# Substitutions in a nanobody against rice Os04g0348600

The starting design was a 119-residue nanobody (VHH), modelled with its CDR2 loop and adjoining framework lying against a largely helical face of the Oryza protein Os04g0348600. The target sequence used here may be only one domain of that protein.

Target: MAQRVGHSADGVFVMIVDEDKSHANFARGMLSSLNFHVIVYSSPVNALVFLENNAQDVAVVLAAVDMKQLSGFQFLEAARVKRQDLQVISK

Starting nanobody: QVKLEESGGGLVQAGRSLRLSCAASEHTFSSYVMGWFRQAPGKERESVAVITPSGGIISYADSVKGRFTISRDNAKKTLYLQMNSLKPEDTAVYYCAAFDANDPDSDSWGQGTQVTVSS

Predicted structure:
């Protein structure tokens, strides 16, 4: 299930994608404490569904490299189909 | 849980093509993210290709990019994998998978179909 925080009029989010839920929650807490609006997905395939419908709402993606449903490289390349200018940071 | 049945595997020579099919039994097939995965002997299962419900986003493993094409026919509840220019390293059991965006505990997997590519 997607964790969507912030519904602000600026409509721009940092998306975190990491199958390790504790790592994803830690990153969410850190970014939120720095006043970023954050969306968290523990499922990269579900994150792709969100991007298919809402790519304009995401400015930056932080994706884990080692994911089972698809690799971080597969995810990031796929995400850029909807947003070629998407800022992407892998860990 | 959706029931998935793969078909189309077999023994082929390197450089040739195969087309895999996956028939789904679920009326809500069109709402699933679908994927092909493969597992070679002694290796972990890896994602080969993934396609979103609308087909608007498709992802491929680097090792198959430009050679394999995933597609879906939502009316027929069928997923396809066209595998061109097959190489011996493509030898594996290929699995069809369905992922429900609204129920992450409901991932469904087929039994697998063997693809063997001889040099």
């Amino acid at each position: 299930m997607a964790q969507r925080v912030g519904h602000s009029a600026d409509g721009v989010f940092v998306m975190i994608v990491d199958e390790d839920k504790s790592h994803a929650n830690f990153a969410r807490g850190m970014l939120s404490s720095l006043n970023f609006h954050v969306i968290v997905y523990s499922s990269p395939v579900n994150a792709l569904v969100f991007l298919e419908n809402n790519a304009q709402d995401v400015a930056v993606v932080l994706a884990a490299v080692d994911m089972k449903q698809l690799s971080g490289f597969q995810f990031l390349e796929a995400a850029r189909v909807k947003r070629q200018d998407l800022q992407v940071i892998s860990k | 849980q959706v029931k998935l049945e793969e078909s189309g595997g077999g023994l082929v020579q390197a450089g040739r093509s195969l087309r895999l099919s996956c028939a789904a039994s679920e009326h809500t097939f069109s709402s699933y993210v679908m994927g092909w995965f493969r597992q070679a002997p002694g290796k972990e299962r890896e994602s080969v290709a993934v396609i979103t419900p609308s087909g608007g986003i498709i992802s491929y493993a680097d090792s198959v990019k430009g050679r394999f094409t995933i597609s879906r026919d939502n009316a027929k509840k069928t997923l396809y994998l066209q595998m061109n220019s097959l190489k011996p390293e493509d030898t594996a059991v290929y699995y069809c998978a369905a992922f429900d965006a609204n129920d992450p505990d409901s991932d469904s997997w087929g039994q697998g179909t063997q693809v063997t590519v001889s040099s």

All structures and changes in binding described here were predicted, and none was measured. Numbering runs sequentially along each chain rather than following an antibody scheme.

In CDR2, Thr52, Ser54 and the backbone of Gly56 hydrogen-bonded to the target's Glu52, while Ile57 lay among the target's Leu48, Leu51, Glu52, Ala78 and Lys82. The nanobody's Val50 and Ser47 met target Leu70, and its Val33 and Phe99 covered target Val45. Framework residues Glu44 and Lys65 formed salt bridges with target Lys68 and Glu77, respectively.

At each step, a script made substitutions in the current lead, and the result was compared with that lead.

## Step 1: V50S

V50S was predicted to be damaging. Val50, at the start of CDR2, had rested against target Leu70, and with serine there the nanobody could not be placed reliably. A small hydroxyl side chain is probably poor cover for a leucine. The starting design remained the lead.

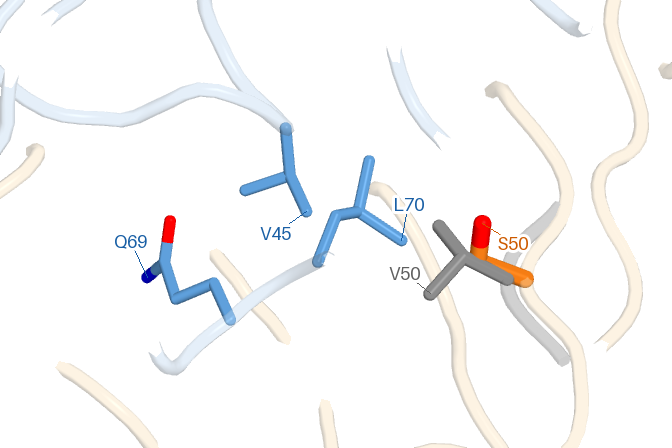
V50S near target Val45, Gln69 and Leu70, with the old side chain gray, the new one orange and target residues blue. These views use one predicted model apiece and draw its polar contacts as dashes; the text counts only contacts that most of the models share.

## Step 2: S54R and S59V

Together, S54R and S59V were predicted to be advantageous and became the current lead. In CDR2, Ser54 had simply hydrogen-bonded to target Glu52. Arg54 lay along that residue, made hydrogen bonds with it involving the backbone, and reached target Asn53. The neighboring Gly55 also gained a backbone bond to target Glu52.

Val59 gave up the serine's bond to the backbone of target Gln74 and instead nestled against that residue and target Leu70, while the nanobody's Ile57 lost touch with target Ala78. Either the richer polar network or the added nonpolar contact could explain the gain.

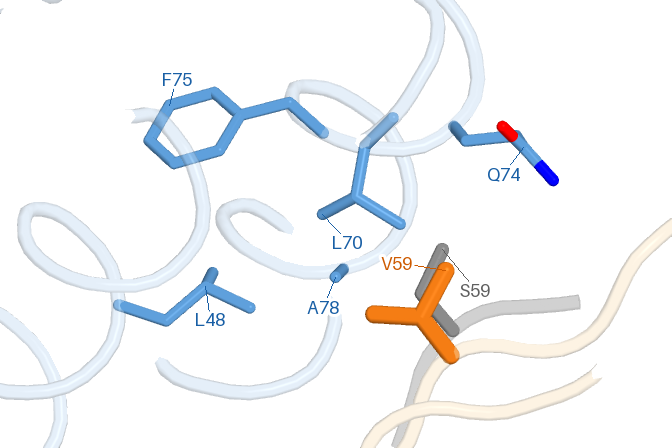
S59V among target Leu48, Leu70, Gln74, Phe75 and Ala78.

## Step 3: G55N and D107A

The pairing of G55N with D107A was predicted to be damaging and was dropped. Asn55 kept the backbone bond to target Glu52, and Ala107 lost only the aspartate's glancing CDR3 contact with target Gln69. Despite new contacts elsewhere, Arg54 lost its bond to the target Glu52 backbone and Val50 left target Val45. Replacing a flexible glycine may have strained the CDR2 turn, though the substitutions were not separated.

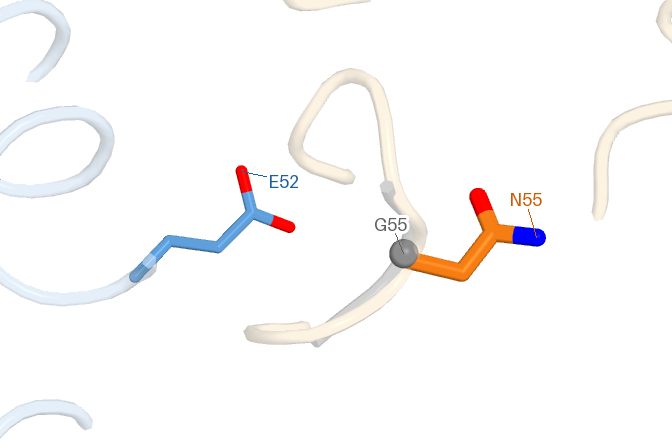
G55N beside target Glu52.

## Step 4: I57Y

I57Y was predicted to be tolerated, with no clear gain, so the lead kept isoleucine. The ring preserved contacts with target Leu48, Leu51, Glu52 and Lys82 and added target Ala78 and Ala79, while the nanobody's Thr52 fitted less closely against target Glu52. This hollow between helices apparently had room for a larger residue without rewarding it.

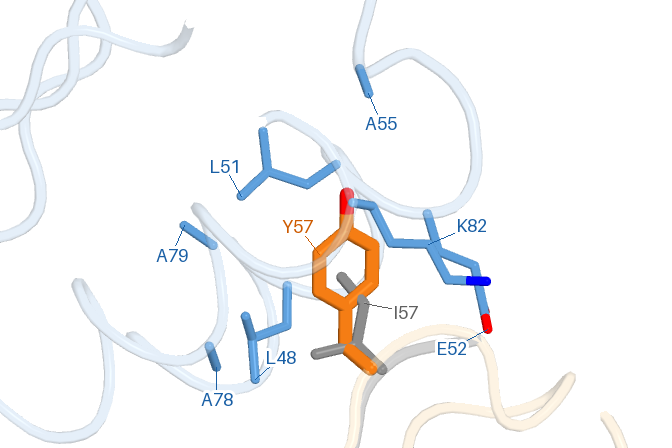
I57Y among target Leu48, Leu51, Glu52, Ala78, Ala79 and Lys82.

## Step 5: T52G and F99I

Combining T52G with F99I was predicted to be severely damaging, and the lead stood. No dependable binding mode emerged. Glycine removed the side chain that had touched target Leu48 and hydrogen-bonded to target Glu52, while isoleucine replaced the CDR3 ring over target Val45. Either loss could have been responsible.

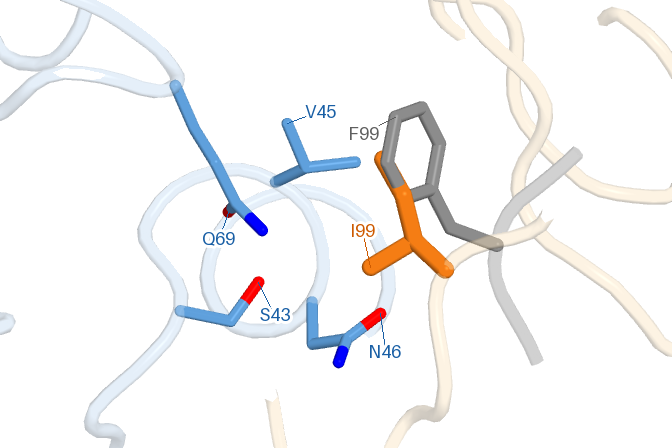
F99I near target Ser43, Val45, Asn46 and Gln69.

## Step 6: D107S

D107S was predicted to be tolerated but was not carried forward. Asp107 had only brushed target Gln69, and serine made no lasting contact. The position seemed to contribute little, which pointed toward G55N as the likelier problem in step 3.

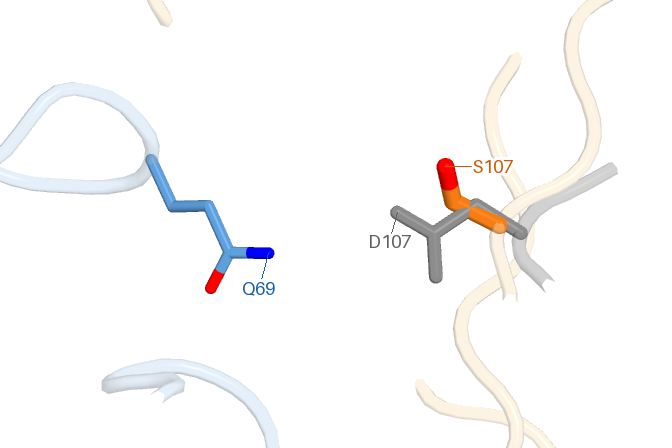
D107S near target Gln69.

## Step 7: R54E, G55N and F99Y

The set R54E, G55N and F99Y was predicted to be severely damaging and was discarded. The complex had no trustworthy model. Glutamate in place of Arg54 would bring a negative charge close to target Glu52, a plausible source of repulsion. However, the CDR2 turn also lost a glycine and the ring over target Val45 gained a hydroxyl, so the blame could not be assigned.

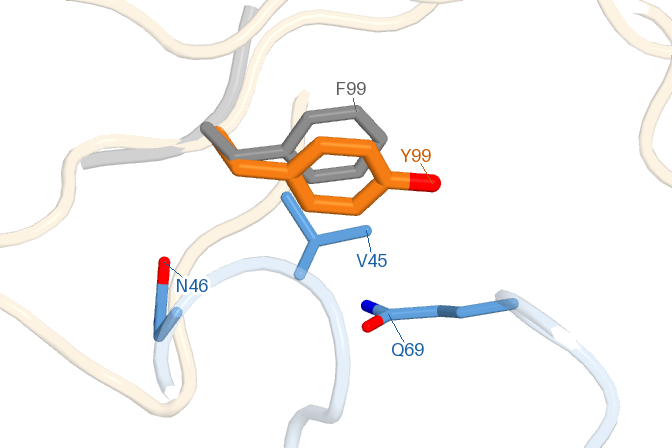
F99Y near target Val45, Asn46 and Gln69.

## Step 8: R54Y

On its own, R54Y was predicted to be damaging, and arginine stayed. Tyr54 merely grazed target Glu52, giving up the hydrogen bonds to that residue and target Asn53. A flexible, positive side chain probably suited this acidic, polar spot better than a rigid ring.

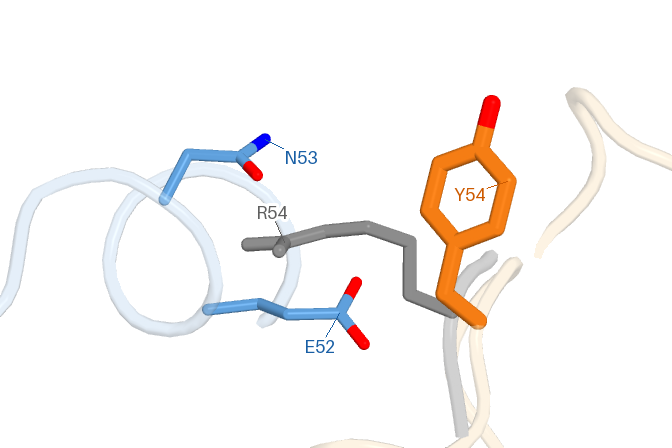
R54Y beside target Glu52 and Asn53.

## Step 9: P53M, R54Y and G56N

Made together, P53M, R54Y and G56N were predicted to be severely damaging and were not kept. The nanobody's placement became uncertain. Pro53 had touched target Val49, and both Arg54 and Gly56 had bonded to target Glu52. Tyrosine was already unfavorable alone, and the other substitutions may have further disturbed the loop.

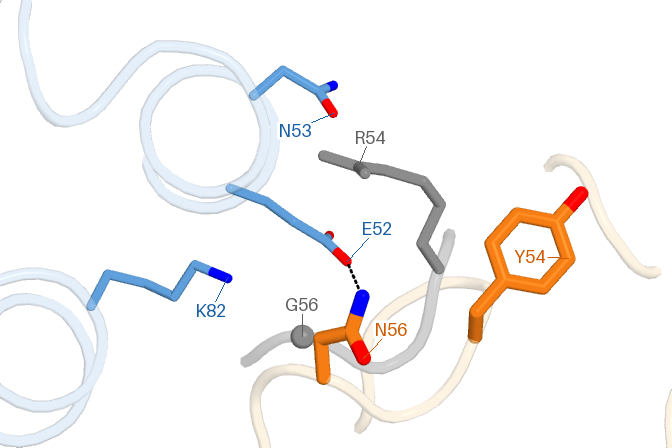
R54Y and G56N near target Glu52, Asn53 and Lys82.

## Step 10: P53T

P53T was predicted to be damaging, leaving the lead unchanged. Where proline had sat against target Val49, threonine only skimmed that residue and target Glu52. The adjacent Arg54 also lost its close fit and bonds to target Glu52, suggesting that the rigid proline helped hold its neighbor in position.

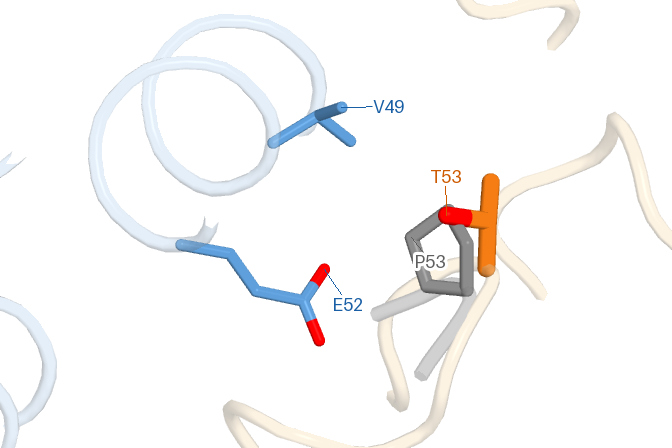
P53T near target Val49 and Glu52.

## Step 11: T52D

The substitution T52D was predicted to be damaging and was set aside. Asp52 touched target Val49 instead of Leu48 and Glu52, and the nanobody shifted. New contacts formed, but Pro53 left target Val49 and Arg54 lost bonds to target Glu52. Swapping a hydrogen-bond donor for a carboxylate beside a glutamate probably drove the rearrangement.

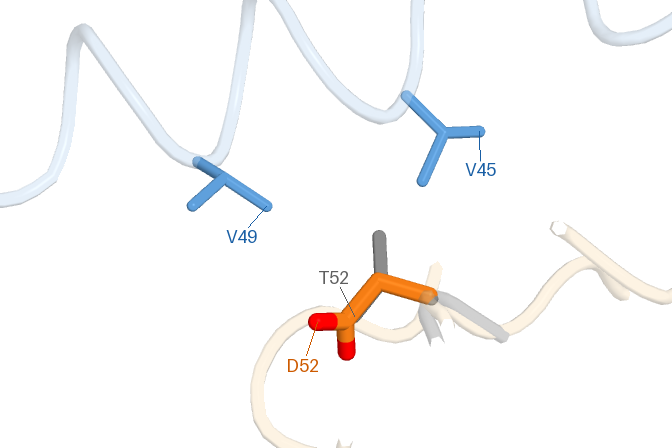
T52D near target Val45 and Val49, with the old nanobody laid onto the new pose.

## Step 12: V50G and F99Y

V50G with F99Y was predicted to be severely damaging and went no further. No convincing complex was found. Glycine stripped away the valine's contacts with target Val45 and Leu70, consistent with the result for serine. Tyrosine added polarity beside target Val45, but its share of the effect was unknown.

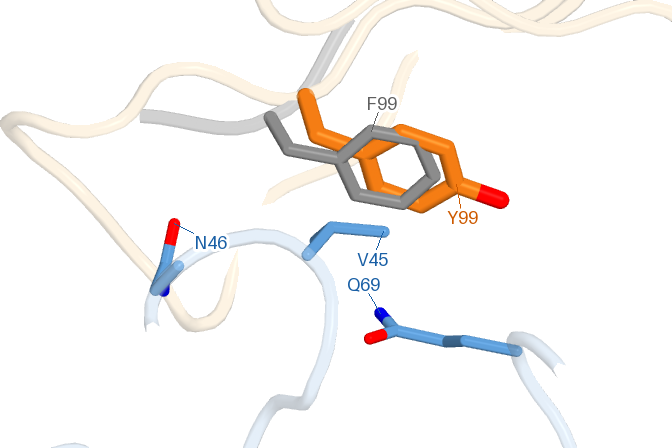
F99Y beside target Val45, Asn46 and Gln69.

## Step 13: T52L, V59F and A101Q

T52L, V59F and A101Q were jointly predicted to be severely damaging, so the lead held. The nanobody found no well-defined position. Leucine removed the hydroxyl that bonded to target Glu52, phenylalanine added bulk against target Leu70 and Gln74, and glutamine lengthened a CDR3 residue touching target Asn46. Lost bonding, crowding or both may have contributed.

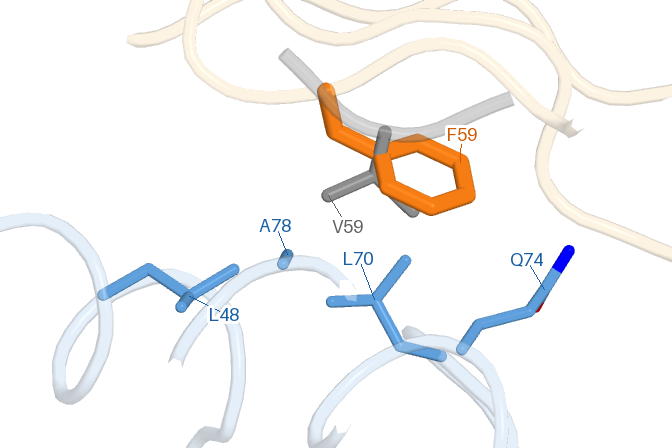
V59F among target Leu48, Leu70, Gln74 and Ala78.

## Step 14: I57K

By itself, I57K was predicted to be severely damaging and was rejected. It left no credible binding arrangement. Lysine would put a charge against target Leu48 and Leu51, close to the similarly charged target Lys82. Since tyrosine had fitted, charge was a likelier cause than size.

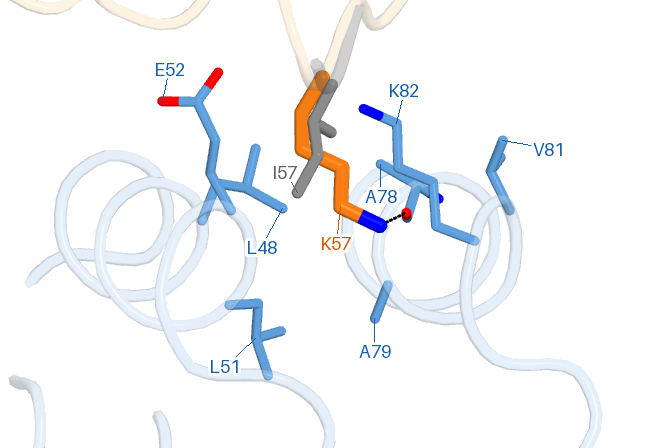
I57K among target Leu48, Leu51, Glu52, Ala78 and Lys82.

## Step 15: G56E

G56E was predicted to be advantageous and joined the current lead. Glu56 retained the glycine's backbone bond to target Glu52, lay against that residue and formed a salt bridge with target Lys82. The nanobody's Ile57 also regained target Ala78. These gains apparently outweighed having a like charge near target Glu52.

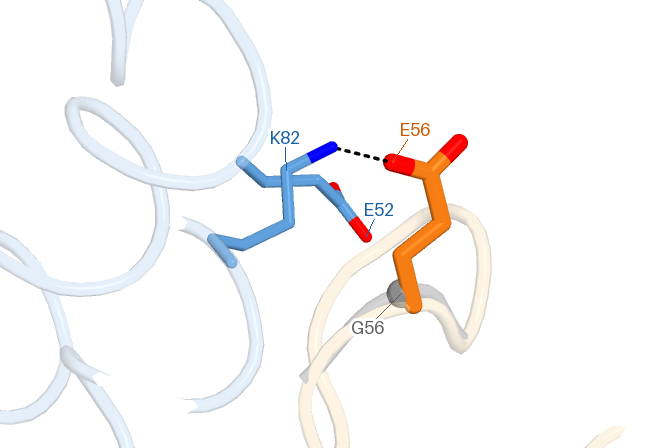
G56E with target Glu52 and Lys82.

## Step 16: T52R, D100H and D107T

The combination of T52R, D100H and D107T was predicted to be severely damaging and was not retained. Arg52 formed a salt bridge with target Glu52 and bonded to the backbone of target Ala78, but it also approached target Lys82. The nanobody shifted, costing Pro53 its contact with target Val49 and Arg54 bonds to target Glu52.

In CDR3, His100 lost a faint contact with target Asn46, and Thr107 brushed that residue instead of target Gln69. The long arginine seemed the likeliest cause, although it was not tested alone.

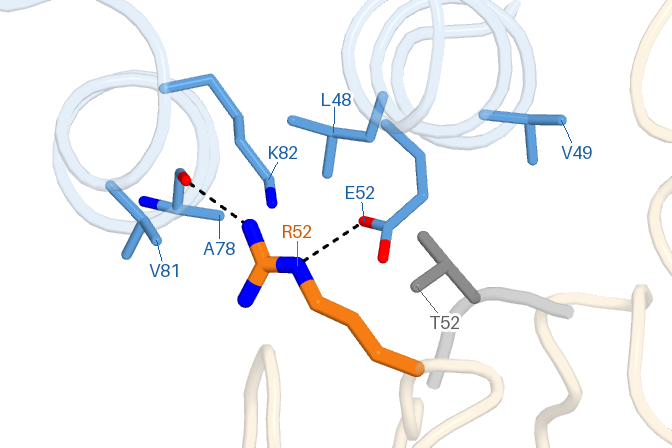
T52R among target Leu48, Val49, Glu52, Ala78 and Lys82.

## Step 17: A101Y

A101Y was predicted to be tolerated, and the lead kept alanine. Tyr101 maintained contact with target Asn46 and Val49 and also leaned against target Tyr41, hydrogen-bonding to it. The contacts did not explain why these additions brought no clear benefit.

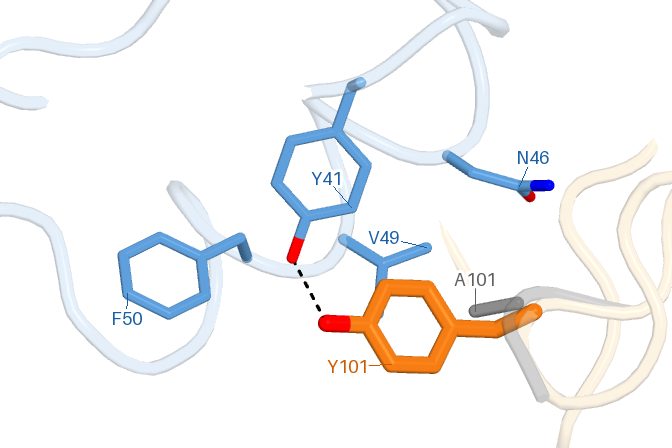
A101Y near target Tyr41, Asn46, Val49 and Phe50.

## Step 18: I57L, S106D and D107P

As a group, I57L, S106D and D107P were predicted to be advantageous, and all entered the current lead. Leu57 touched the same target residues as isoleucine had, while Asp106 and Pro107 in CDR3 made no persistent contact. Elsewhere, Val59 gained target Leu48 and Phe75, and framework Asp62 hydrogen-bonded to target Gln74. Leucine may have let CDR2 settle more snugly, or the CDR3 substitutions may have acted through loop shape.

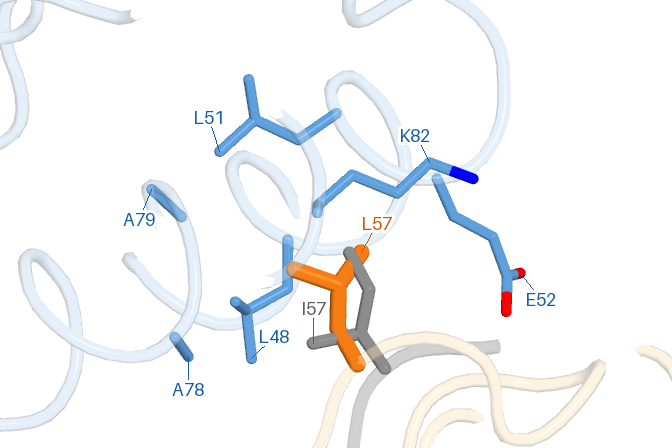
I57L among target Leu48, Leu51, Glu52, Ala78, Ala79 and Lys82.

## Step 19: V59L, A101V and D105T

V59L, A101V and D105T together were predicted to be damaging and were not adopted. Leu59 added target Ala78 to the valine's contacts. Val101 kept the backbone bond to target Asn46 and pressed against it and target Val49, while Thr105, like the aspartate, only grazed target Gln69.

However, Ser47 lost its bond to the backbone of target Gln69, and Asp62 lost its bond to target Gln74 and sat near the like-charged target Glu77. The extra bulk may have displaced these framework contacts, though no single substitution could be blamed.

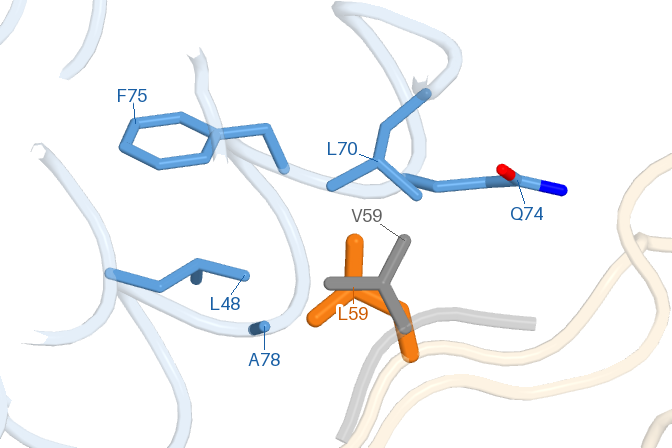
V59L among target Leu48, Leu70, Gln74, Phe75 and Ala78.

## The resulting design

The best design was the lead from step 18, carrying S54R, G56E, I57L, S59V, S106D and D107P. It was predicted to bind far better than the starting nanobody, with a confidently modelled interface.

Final nanobody: QVKLEESGGGLVQAGRSLRLSCAASEHTFSSYVMGWFRQAPGKERESVAVITPRGELIVYADSVKGRFTISRDNAKKTLYLQMNSLKPEDTAVYYCAAFDANDPDDPSWGQGTQVTVSS

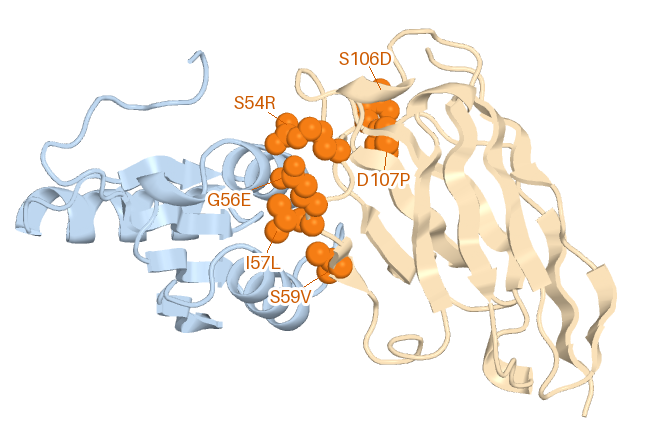
The whole final complex, with the target pale blue, the nanobody pale orange and side chains that differ from the start as orange spheres.

## What this target wants from a binder

The predictions favored an interface carried by CDR2 and organized around target Glu52. On the nanobody, that meant a small hydrogen-bond donor at 52 (threonine), proline at 53, arginine at 54 and probably glycine at 55. Glutamate at 56 was favored, apparently because it reached target Lys82.

Alongside this polar network, the predictions favored nonpolar cover: Val50 against target Leu70, leucine or another uncharged, bulky residue at 57 against target Leu48 and Leu51, and Val59 against target Leu48, Leu70 and Phe75. Nanobody Val33 and Phe99 covered target Val45, although neither was varied alone. Framework Ser47, Asp62 and Lys65 supplied polar contacts to target Gln69, Gln74 and Glu77, while CDR3 positions 101 and 107 each tolerated a substitution.

The predictions argued against a small polar residue at nanobody position 50, a charge at 52, tyrosine at 54 and lysine at 57. Larger residues at 59 were also suspect, though tested only in combinations. Extra contacts alone were a poor guide, and designs that loosened the hold of Arg54 on target Glu52 consistently fared worse.